Substitutions in an antibody Fv designed against cytidine deaminase

The target was cytidine deaminase from Bacillota, with the sequence: MDKWATLYKKAQKEYSPRDVTPFIYAHNVVSALEAEDGKIFTGFCIESCSGVCNLCAERVAALNMFVNSGQTQIKRIITFRDKAPTEKETSSMPCGACREFLMQLDIKNKHTEILVDYEKRKVTTLEQLIPNWWGLSR

The starting Fv, numbered sequentially along each chain, was: VH: QITLKESGPTLVKPTQTLTLTCTVSGFYFPKVNINWIRQPPGKALEWLGVIDDKGKGYYNAAFMSRLTITKDNSKNQVVLTMNNMDPVDTATYYCARSRPRDYDRRLDYWGQGTLVTVSS VL: DIQMTQSPSSLSASVGDRVTITCKASQDIDRFLAWYQQKPGKAPKLLIYNASTRRTGVPDRFSGSGYGTDFTFTISSLQPEDIATYFCQQYYEYPFTFGQGTKLEIK

The two are predicted to dock like this:
């Protein structure tokens, strides 16, 4: 099983859209990432009734990695809802907040592979999704 | 516990206006859509319309001329108003929740339903 | 409006049997298809959404498949408590529309 299939299977286990509390809807978007050392961390979205409290699946996976291993470098990440990423579904790409968070977490994450299409094994990189990032001169 | 409950009259005379109330609890009501569906005895379900999280109504064209859906966030209530009732409108009426995102609009929680009979 | 054509309209099977119900949409609805179970005198319950995703708490014997216009609902091993009417429904666009239902009985 290749690296993307492993990440897909791990993230898929987290997919279980549900109301966790009267204020929180979760598990309707899932993510799995491979850290630089090869360990895998998963995450799921947290949709709050207050937009400022929202957490995207990518950020939850990255925090899981950081809290539980101290790592900040991500080799590759997959994010999806009920089916594997397809090029036609733009929602598989991280939102702007997630792009920014991953860049600030570690500058080497500009090389992070992001899966665009599961069947084709098409990838992009974080730097392609956030060109001319303001923090490069720091 | 997520709950929805329909309330209102069970008998309406032809030409009268039906008013049904859906009272909800167990979730953050302002951030969801509430749909109305009916089922004539022994027949298929019919979607009547929805009021979205922003308070905008979308209606089935077959009923649109006599149907209004409104909501009151402070009371956790959605109100169906249907004018000019006819015996063919005899059905069990349900309210059901959907989430507002296009890919999430399945009807995930339903009320128990209320039978409304339209007769002279 | 998108028409949902369901077949068969009724079905009789024995406990342990594999049961298959089909649903056809009059136009492409992607995967935005749900399956509901309705017992007499009760409201429908959502079992399957996005054509193949089982709702949390729904037993593994229930499954769905399909994409576009042709969809299938399967009970892998029929149980006595599965006696109900089953409906498909599209939520691709308003107005939402339902199949006419399949009444499932046990021999």
């Amino acid at each position: 099983m290749d690296k993307w299939a492993t990440l897909y299977k791990k993230a898929q286990k987290e997919y279980s859209p549900r109301d966790v509390t009267p204020f929180i809807y979760a598990h309707n978007v899932v993510s799995a990432l491979e850290a630089e050392d090869g360990k895998i961390f998963t995450g799921f979205c947290i949709e709050s009734c207050s937009g400022v409290c929202n957490l995207c699946a990518e950020r939850v996976a990255a925090l899981n990695m950081f809290v539980n291993s101290g790592q900040t470098q991500i080799k590759r990440i997959i994010t999806f809802r009920d089916k594997a990423p397809t090029e036609k579904e733009t929602s598989s790409m991280p939102c702007g907040a997630c792009r920014e968070f991953l860049m600030q977490l570690d500058i080497k994450n500009k090389h992070t592979e992001i899966l665009v299409d599961y069947e084709k094994r098409k990838v992009t990189t974080l730097e392609q999704l956030i060109p001319n990032w303001w923090g490069l001169s720091r | 516990q997520i709950t929805l409950k329909e309330s209102g009259p069970t008998l309406v005379k032809p030409t009268q206006t039906l008013t049904l109330t859906c009272t909800v609890s167990g979730f953050y009501f302002p951030k969801v859509n509430i749909n109305w569906i009916r089922q004539p005895p022994g027949k298929a379900l019919e979607w009547l319309g929805v009021i979205d999280d922003k308070g905008k109504g979308y209606y089935n064209a077959a009923f649109m001329s006599r149907l209004t859906i409104t909501k009151d966030n402070s009371k956790n209530q959605v109100v169906l108003t249907m004018n000019n009732m006819d015996p063919v409108d005899t059905a069990t009426y349900y309210c059901a929740r959907s989430r507002p995102r296009d890919y999430d609009r399945r009807l995930d929680y339903w009320g128990q339903g209320t039978l409304v009979t339209v007769s002279s | 409006d998108i028409q949902m054509t369901q077949s068969p309209s009724s079905l009789s099977a024995s406990v342990g049997d594999r049961v298959t119900i089909t649903c056809k949409a009059s136009q492409d609805i992607d995967r935005f298809l749900a399956w509901y179970q309705q017992k007499p005198g009760k409201a429908p319950k959502l079992l399957i959404y996005n054509a193949s995703t089982r709702r949390t708490g729904v037993p593994d014997r229930f499954s769905g498949s399909g994409y576009g216009t042709d969809f299938t609902f399967t009970i892998s091993s029929l149980q006595p408590e599965d006696i109900a009417t089953y409906f498909c429904q599209q939520y691709y666009e308003y107005p939402f529309t339902f199949g006419q239902g399949t009444k499932l009985e046990i021999k």

All structures and binding effects described here, however plausible, were computed rather than measured.

The first design combined heavy Arg106→Tyr with light Asn50→Asp. The arginine had hydrogen-bonded to target Tyr25, while the asparagine had lain against target Asp82 and hydrogen-bonded to it. Placed in the starting sequence, the pair shifted predicted binding unfavourably. No reliable bound structure emerged, and the loss could not be assigned to either substitution from this design alone.

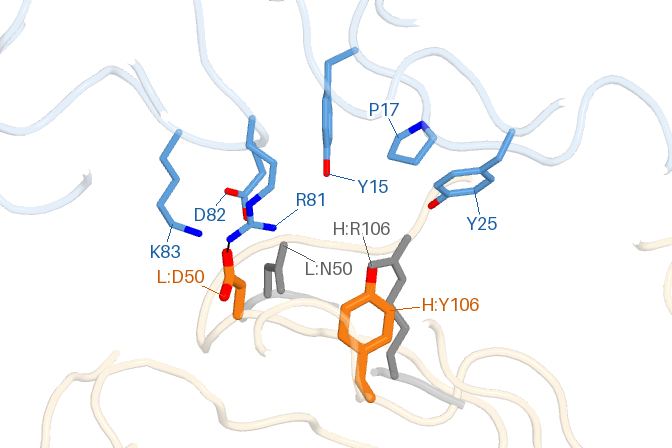
Light Asn50→Asp and heavy Arg106→Tyr near target Tyr25, Arg81 and Asp82, with old side chains in grey, new ones in orange and target residues in blue. These views use one predicted model apiece and draw its polar contacts as dashes; only those that persist from model to model count as bonds in the text.

Light Asn50→Asp was then made alone, replacing the CDR-L2 amide that bonded to target Asp82. With it, the binder was predicted to fall far short of the parent sequence. The complex could not be modelled with confidence, but the likely cause was repulsion between neighbouring carboxylates. This substitution was thus sufficient to explain the preceding loss.

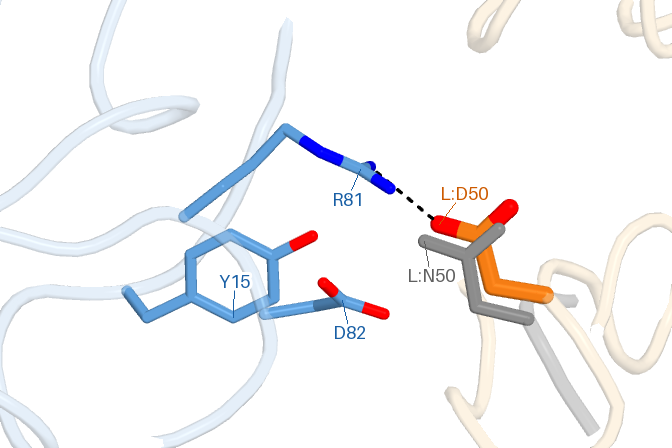
Light Asn50→Asp with target Tyr15, Arg81 and Asp82.

Heavy Tyr28→Asn altered a CDR-H1 residue that rested on target Cys49 and shared a backbone hydrogen bond with target Pro22. Binding was expected to be severely compromised, and the variant's position on the target was uncertain. Since asparagine has the same backbone groups, the loss probably reflected the missing ring, whose packing may have held the backbone in place.

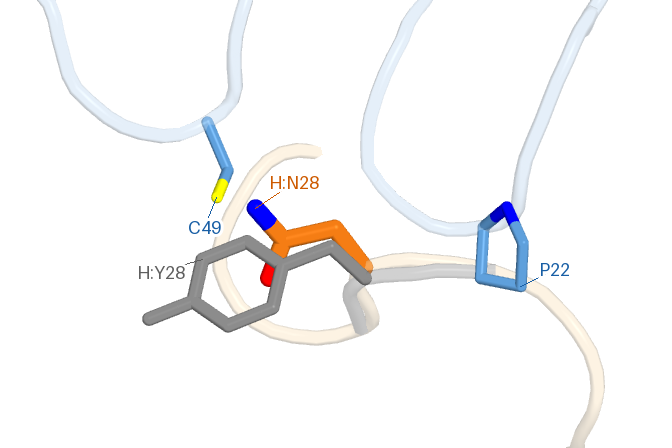
Heavy Tyr28→Asn, overlaid on the parent pose, with target Pro22 and Cys49.

Heavy Arg101→Ser removed a CDR-H3 side chain that formed a salt bridge with target Glu47. Under this variant, the predicted interaction was essentially unaffected, and the parent sequence was kept. The serine only grazed target Arg81, but heavy Asp104 gained a salt bridge to that arginine, and light Arg31 no longer sat close to its like charge. These adjustments may have offset the lost bridge.

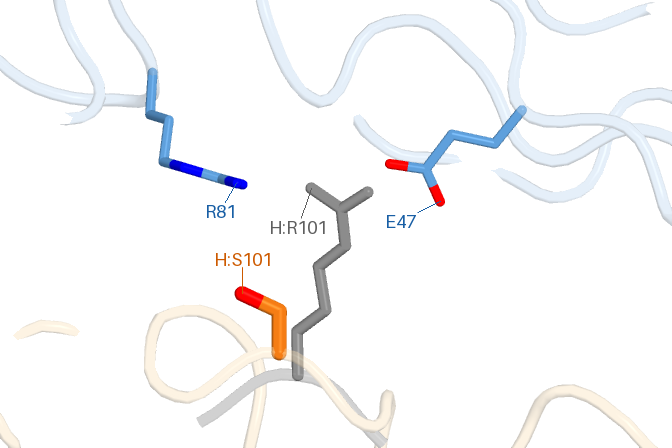
Heavy Arg101→Ser with target Glu47 and Arg81.

Heavy Arg97→His changed another CDR-H3 arginine, this one paired with target Asp19. In computed binding, the advantage lay heavily with the parent sequence. No dependable pose was obtained. Histidine is shorter and mostly uncharged at neutral pH, so it probably could not sustain the salt bridge.

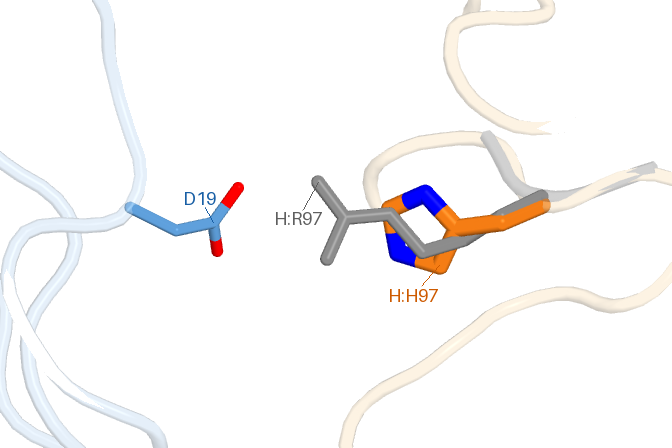
Heavy Arg97→His, overlaid on the parent pose, with target Asp19.

The next design joined heavy Lys31→Met, at a residue that only brushed target Cys49, with light Asn50→Lys, at the partner of target Asp82. Introduced into the parent sequence, they shifted predicted binding sharply for the worse and left the docking unresolved. A lysine might seem suited to a neighbouring aspartate, but it may have been too long for the space. Its effect could not be separated from that of the methionine.

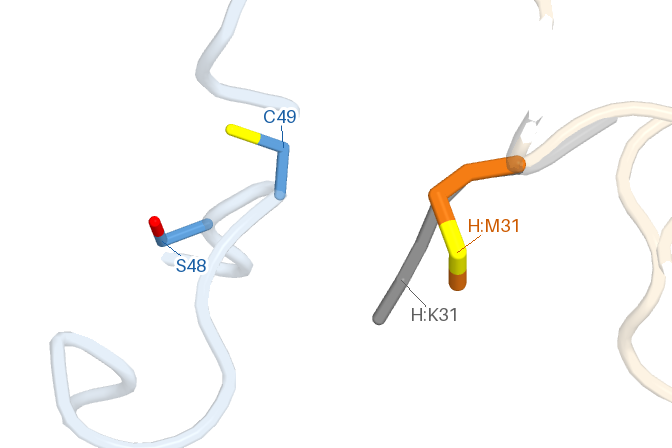
Heavy Lys31→Met, overlaid on the parent pose, with target Ser48 and Cys49.

Light Asn50→Ile exchanged the amide bonded to target Asp82 for a hydrocarbon of similar size. The resulting binder was predicted to track the parent sequence closely, and the substitution was not retained. Isoleucine lost the hydrogen bond but still lay against target Asp82, while heavy Asp104 gained packing and a hydrogen bond with target Tyr25. A compact, neutral side chain therefore seemed to matter more at light position 50 than the bond itself.

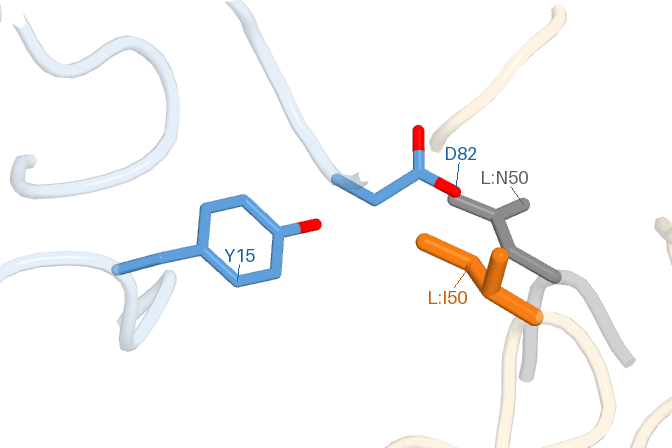
Light Asn50→Ile with target Tyr15 and Asp82.

Light Asn50→His put an imidazole at the same contact with target Asp82. On prediction, binding was badly impaired, and no trustworthy complex was obtained. Histidine can donate a hydrogen bond, so the difficulty more probably lay in accommodating its broad, rigid ring.

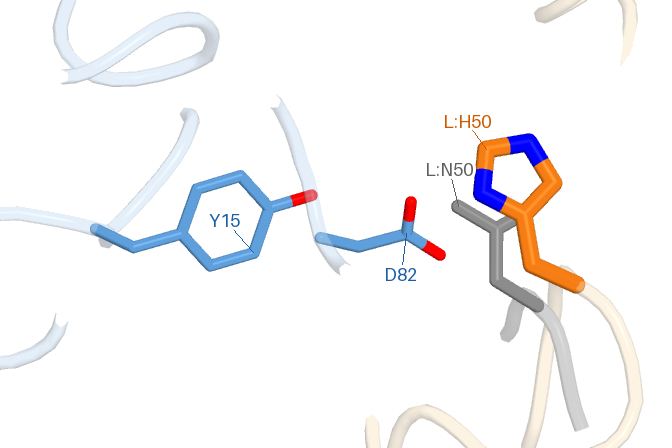
Light Asn50→His with target Tyr15 and Asp82.

Heavy Asp104→Glu lengthened a CDR-H3 side chain that scarcely reached target Asn28. Under this variant, the modelled interaction was favoured, and the design became the parent sequence. The glutamate lay against target Tyr25 and hydrogen-bonded to it. Its extra methylene probably let the carboxylate reach the tyrosine more readily, without any change in charge.

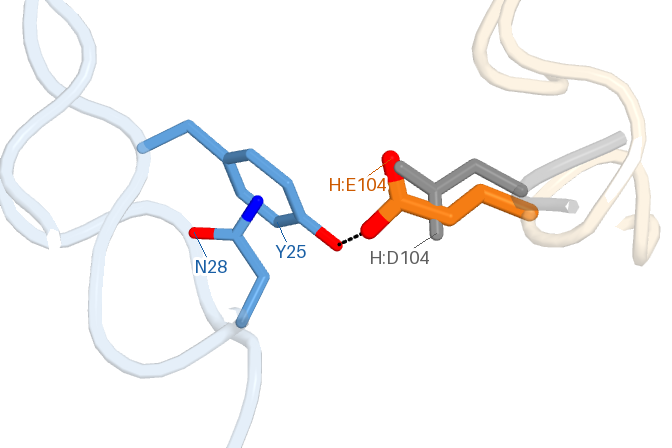
Heavy Asp104→Glu with target Tyr25 and Asn28.

Heavy Arg99→Trp was next combined with light Arg31→Trp. The heavy-chain arginine had bridged to target Asp19 and leaned on target Tyr25. The light-chain arginine had bridged to target Asp82 and Glu89 and packed against target Asp82 and Lys83, although it lay near the like charge of target Arg81. The predicted comparison went decisively to the parent sequence. No secure pose was found, and neither substitution could be singled out, but both put bulky neutral rings where positive charges had met acidic partners, a plausible source of the loss.

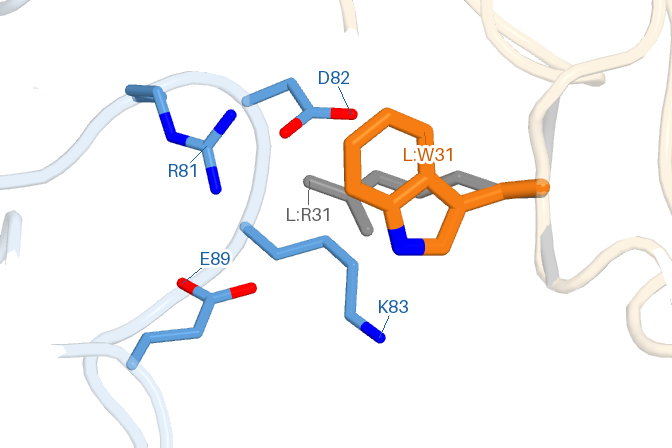
Light Arg31→Trp, overlaid on the parent pose, with target Arg81, Asp82, Lys83 and Glu89.

Heavy Arg101→Asp reversed the charge that had paired with target Glu47. Placed in the parent sequence, it left predicted binding about where it was, and the parent stood. Both the new aspartate and heavy Glu104 formed salt bridges with target Arg81. With target residues of either charge within reach, the loop apparently traded one partner for another at little net cost.

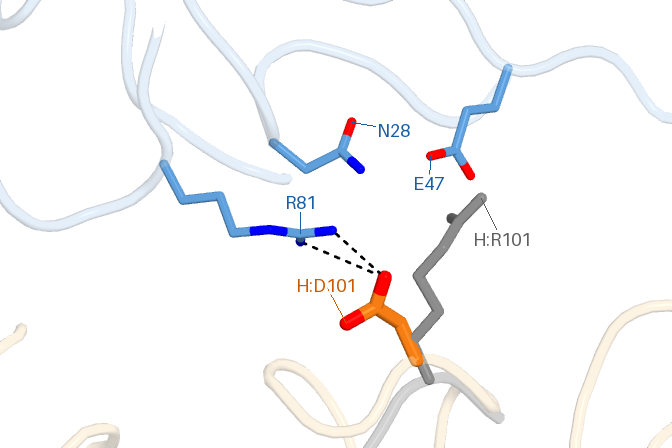
Heavy Arg101→Asp with target Asn28, Glu47 and Arg81.

Light Asn50→Tyr replaced the amide bonded to target Asp82 with a phenol ring. With this substitution included, the binder was expected to underperform the parent sequence by a wide margin. The tyrosine still touched target Asp82, and heavy Tyr28 gained contact with target Phe23. However, light Arg31 lost its salt bridges to target Asp82 and Glu89 and its packing against target Lys83, suggesting that bulk at light position 50 disrupted the neighbouring charge network.

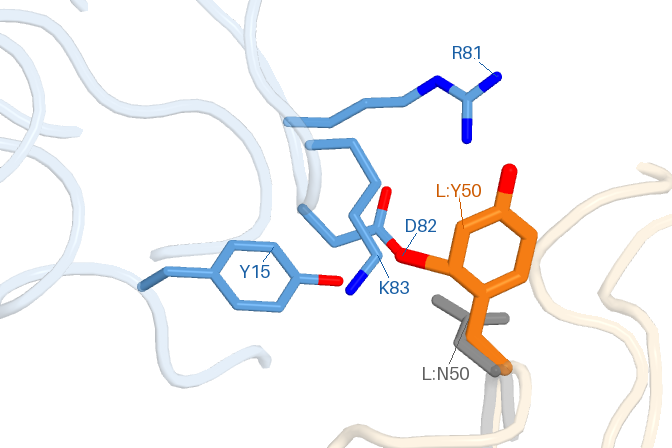
Light Asn50→Tyr with target Tyr15, Arg81, Asp82 and Lys83.

Heavy Glu104→Ser shortened the side chain that packed against and hydrogen-bonded to target Tyr25. Binding was predicted to be greatly weakened, and the bound arrangement was poorly defined. Serine can form hydrogen bonds, but it lacked the charge shared by aspartate and glutamate and probably also the reach that this position required.

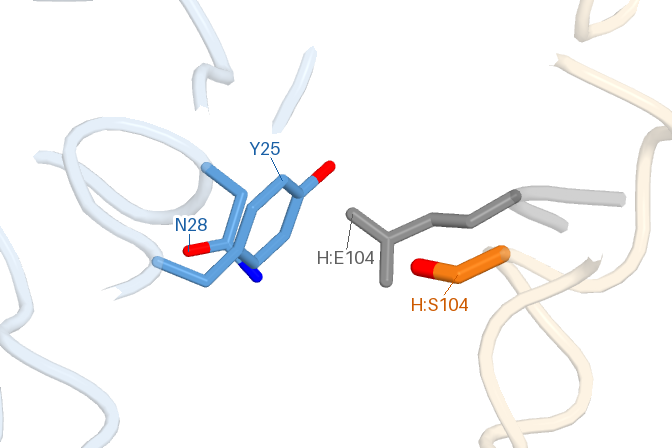
Heavy Glu104→Ser with target Tyr25 and Asn28.

Light Tyr49→Lys changed a framework residue in glancing contact with target Tyr15 and Pro17. Under this variant, the computed interaction was strongly disfavoured. The lysine kept only a faint contact with target Pro17, a difference too small to explain the result well. The ring may have supported the adjacent loop, or a charge may have been poorly tolerated beside these largely nonpolar target side chains.

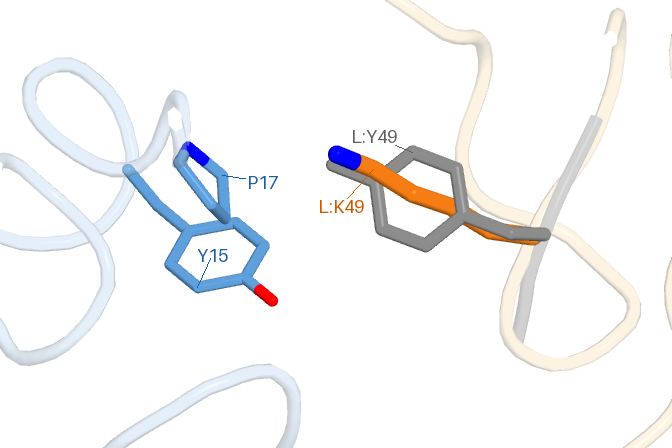
Light Tyr49→Lys with target Tyr15 and Pro17.

Heavy Glu104→Tyr was paired with light Thr56→Ser. The glutamate had engaged target Tyr25, and the threonine had hydrogen-bonded to target Ser16. The parent sequence held a large advantage in predicted binding, and the variant could not be placed reliably. Exchanging a flexible acid for a neutral ring was the more drastic change chemically, but a contribution from the serine could not be excluded.

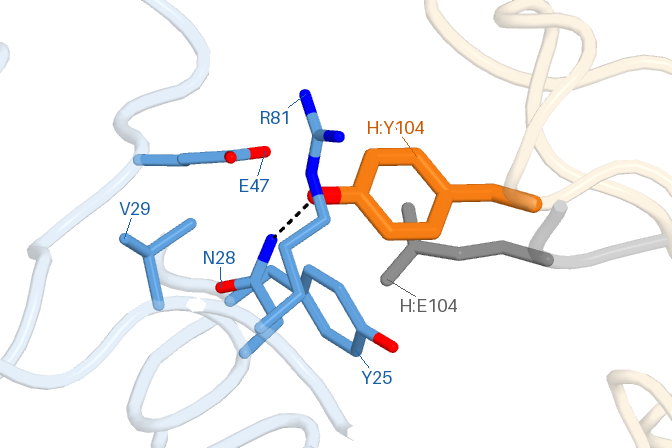
Heavy Glu104→Tyr with target Tyr25, Asn28, Glu47 and Arg81.

Another design combined heavy Arg101→Asp, at the partner of target Glu47, with light Asp30→Tyr, at a CDR-L1 residue without persistent target contact. Together they shifted predicted binding favourably, and both were carried forward. Heavy Asp101 and Glu104 again bridged to target Arg81, while heavy Lys31 settled against target Cys49 and light Tyr49 hydrogen-bonded to target Tyr15. Because heavy Arg101→Asp alone had been neutral in the same parent, the gain appeared to require light Tyr30, by itself or in combination. That tyrosine made no lasting target contact, so its effect was presumably indirect.

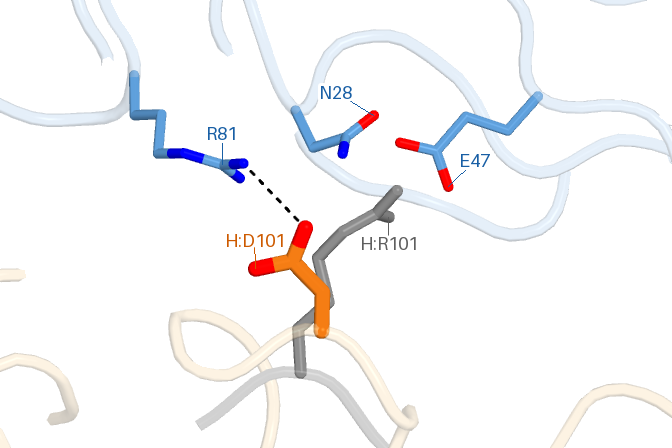
Heavy Arg101→Asp in the paired design, with target Asn28, Glu47 and Arg81.

Heavy Phe29→Leu reduced the size of a hydrophobic CDR-H1 residue that had no stable contact with the target. With it included, the binder was predicted to outbind the parent sequence, and the substitution was kept. Leucine made no stable contact either, so the interface offered no direct explanation. A change in loop packing beside heavy Tyr28 was one possibility.

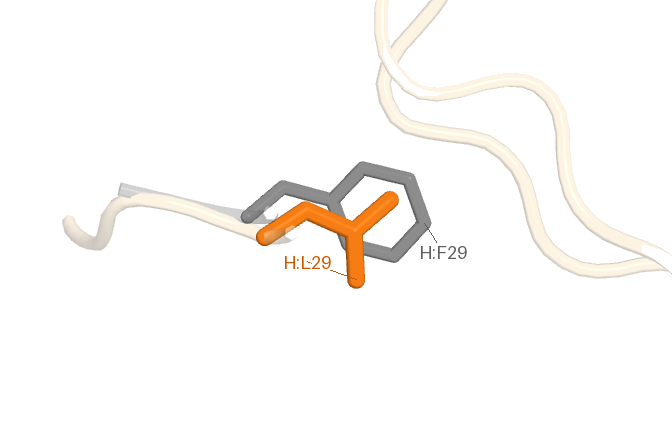
Heavy Phe29→Leu, with no target residue near enough to be drawn.

The highest-ranked design carried heavy Phe29→Leu, Arg101→Asp and Asp104→Glu together with light Asp30→Tyr. Its predicted binding was far better than that of the starting Fv, and its interface was modelled with moderate confidence. Its sequence was: VH: QITLKESGPTLVKPTQTLTLTCTVSGFYLPKVNINWIRQPPGKALEWLGVIDDKGKGYYNAAFMSRLTITKDNSKNQVVLTMNNMDPVDTATYYCARSRPDDYERRLDYWGQGTLVTVSS VL: DIQMTQSPSSLSASVGDRVTITCKASQDIYRFLAWYQQKPGKAPKLLIYNASTRRTGVPDRFSGSGYGTDFTFTISSLQPEDIATYFCQQYYEYPFTFGQGTKLEIK

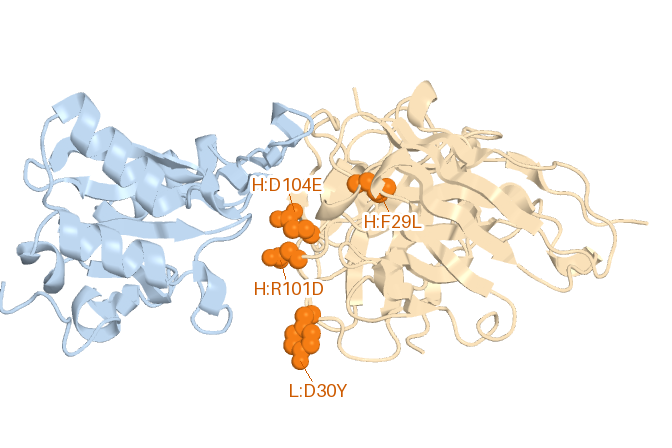
The final complex, with the target in pale blue, the binder in pale orange and side chains that differ from the start as orange spheres.

Overall, the predictions favoured a binder that matched the target's charges patch by patch. Heavy Arg97 and Arg99 met target Asp19, and light Arg31 met target Asp82 and Glu89, although only heavy Arg97 was tested alone. Heavy position 104 was best served by glutamate, a long acidic side chain that joined heavy Arg106 at target Tyr25 and heavy Asp101 at target Arg81. Heavy position 101 itself tolerated arginine, serine or aspartate. Tyrosine was preferred at heavy position 28, against target Pro22 and Cys49, and at light position 49, beside target Tyr15. Light position 50 called for a compact, neutral residue, asparagine or isoleucine, against target Asp82. Heavy Tyr103 and light Ser52 and Thr53 added contacts around target Arg81, Asp82 and Lys83, but were never varied.

Away from direct contact, the predictions favoured heavy Leu29 and, alongside heavy Asp101, light Tyr30. They weighed against a charge or a ring at light position 50, against giving up the acid at heavy position 104, against replacing heavy Tyr28 or light Tyr49 with the nonaromatic polar residues tried, and against removing the arginines that faced target Asp19, Asp82 and Glu89.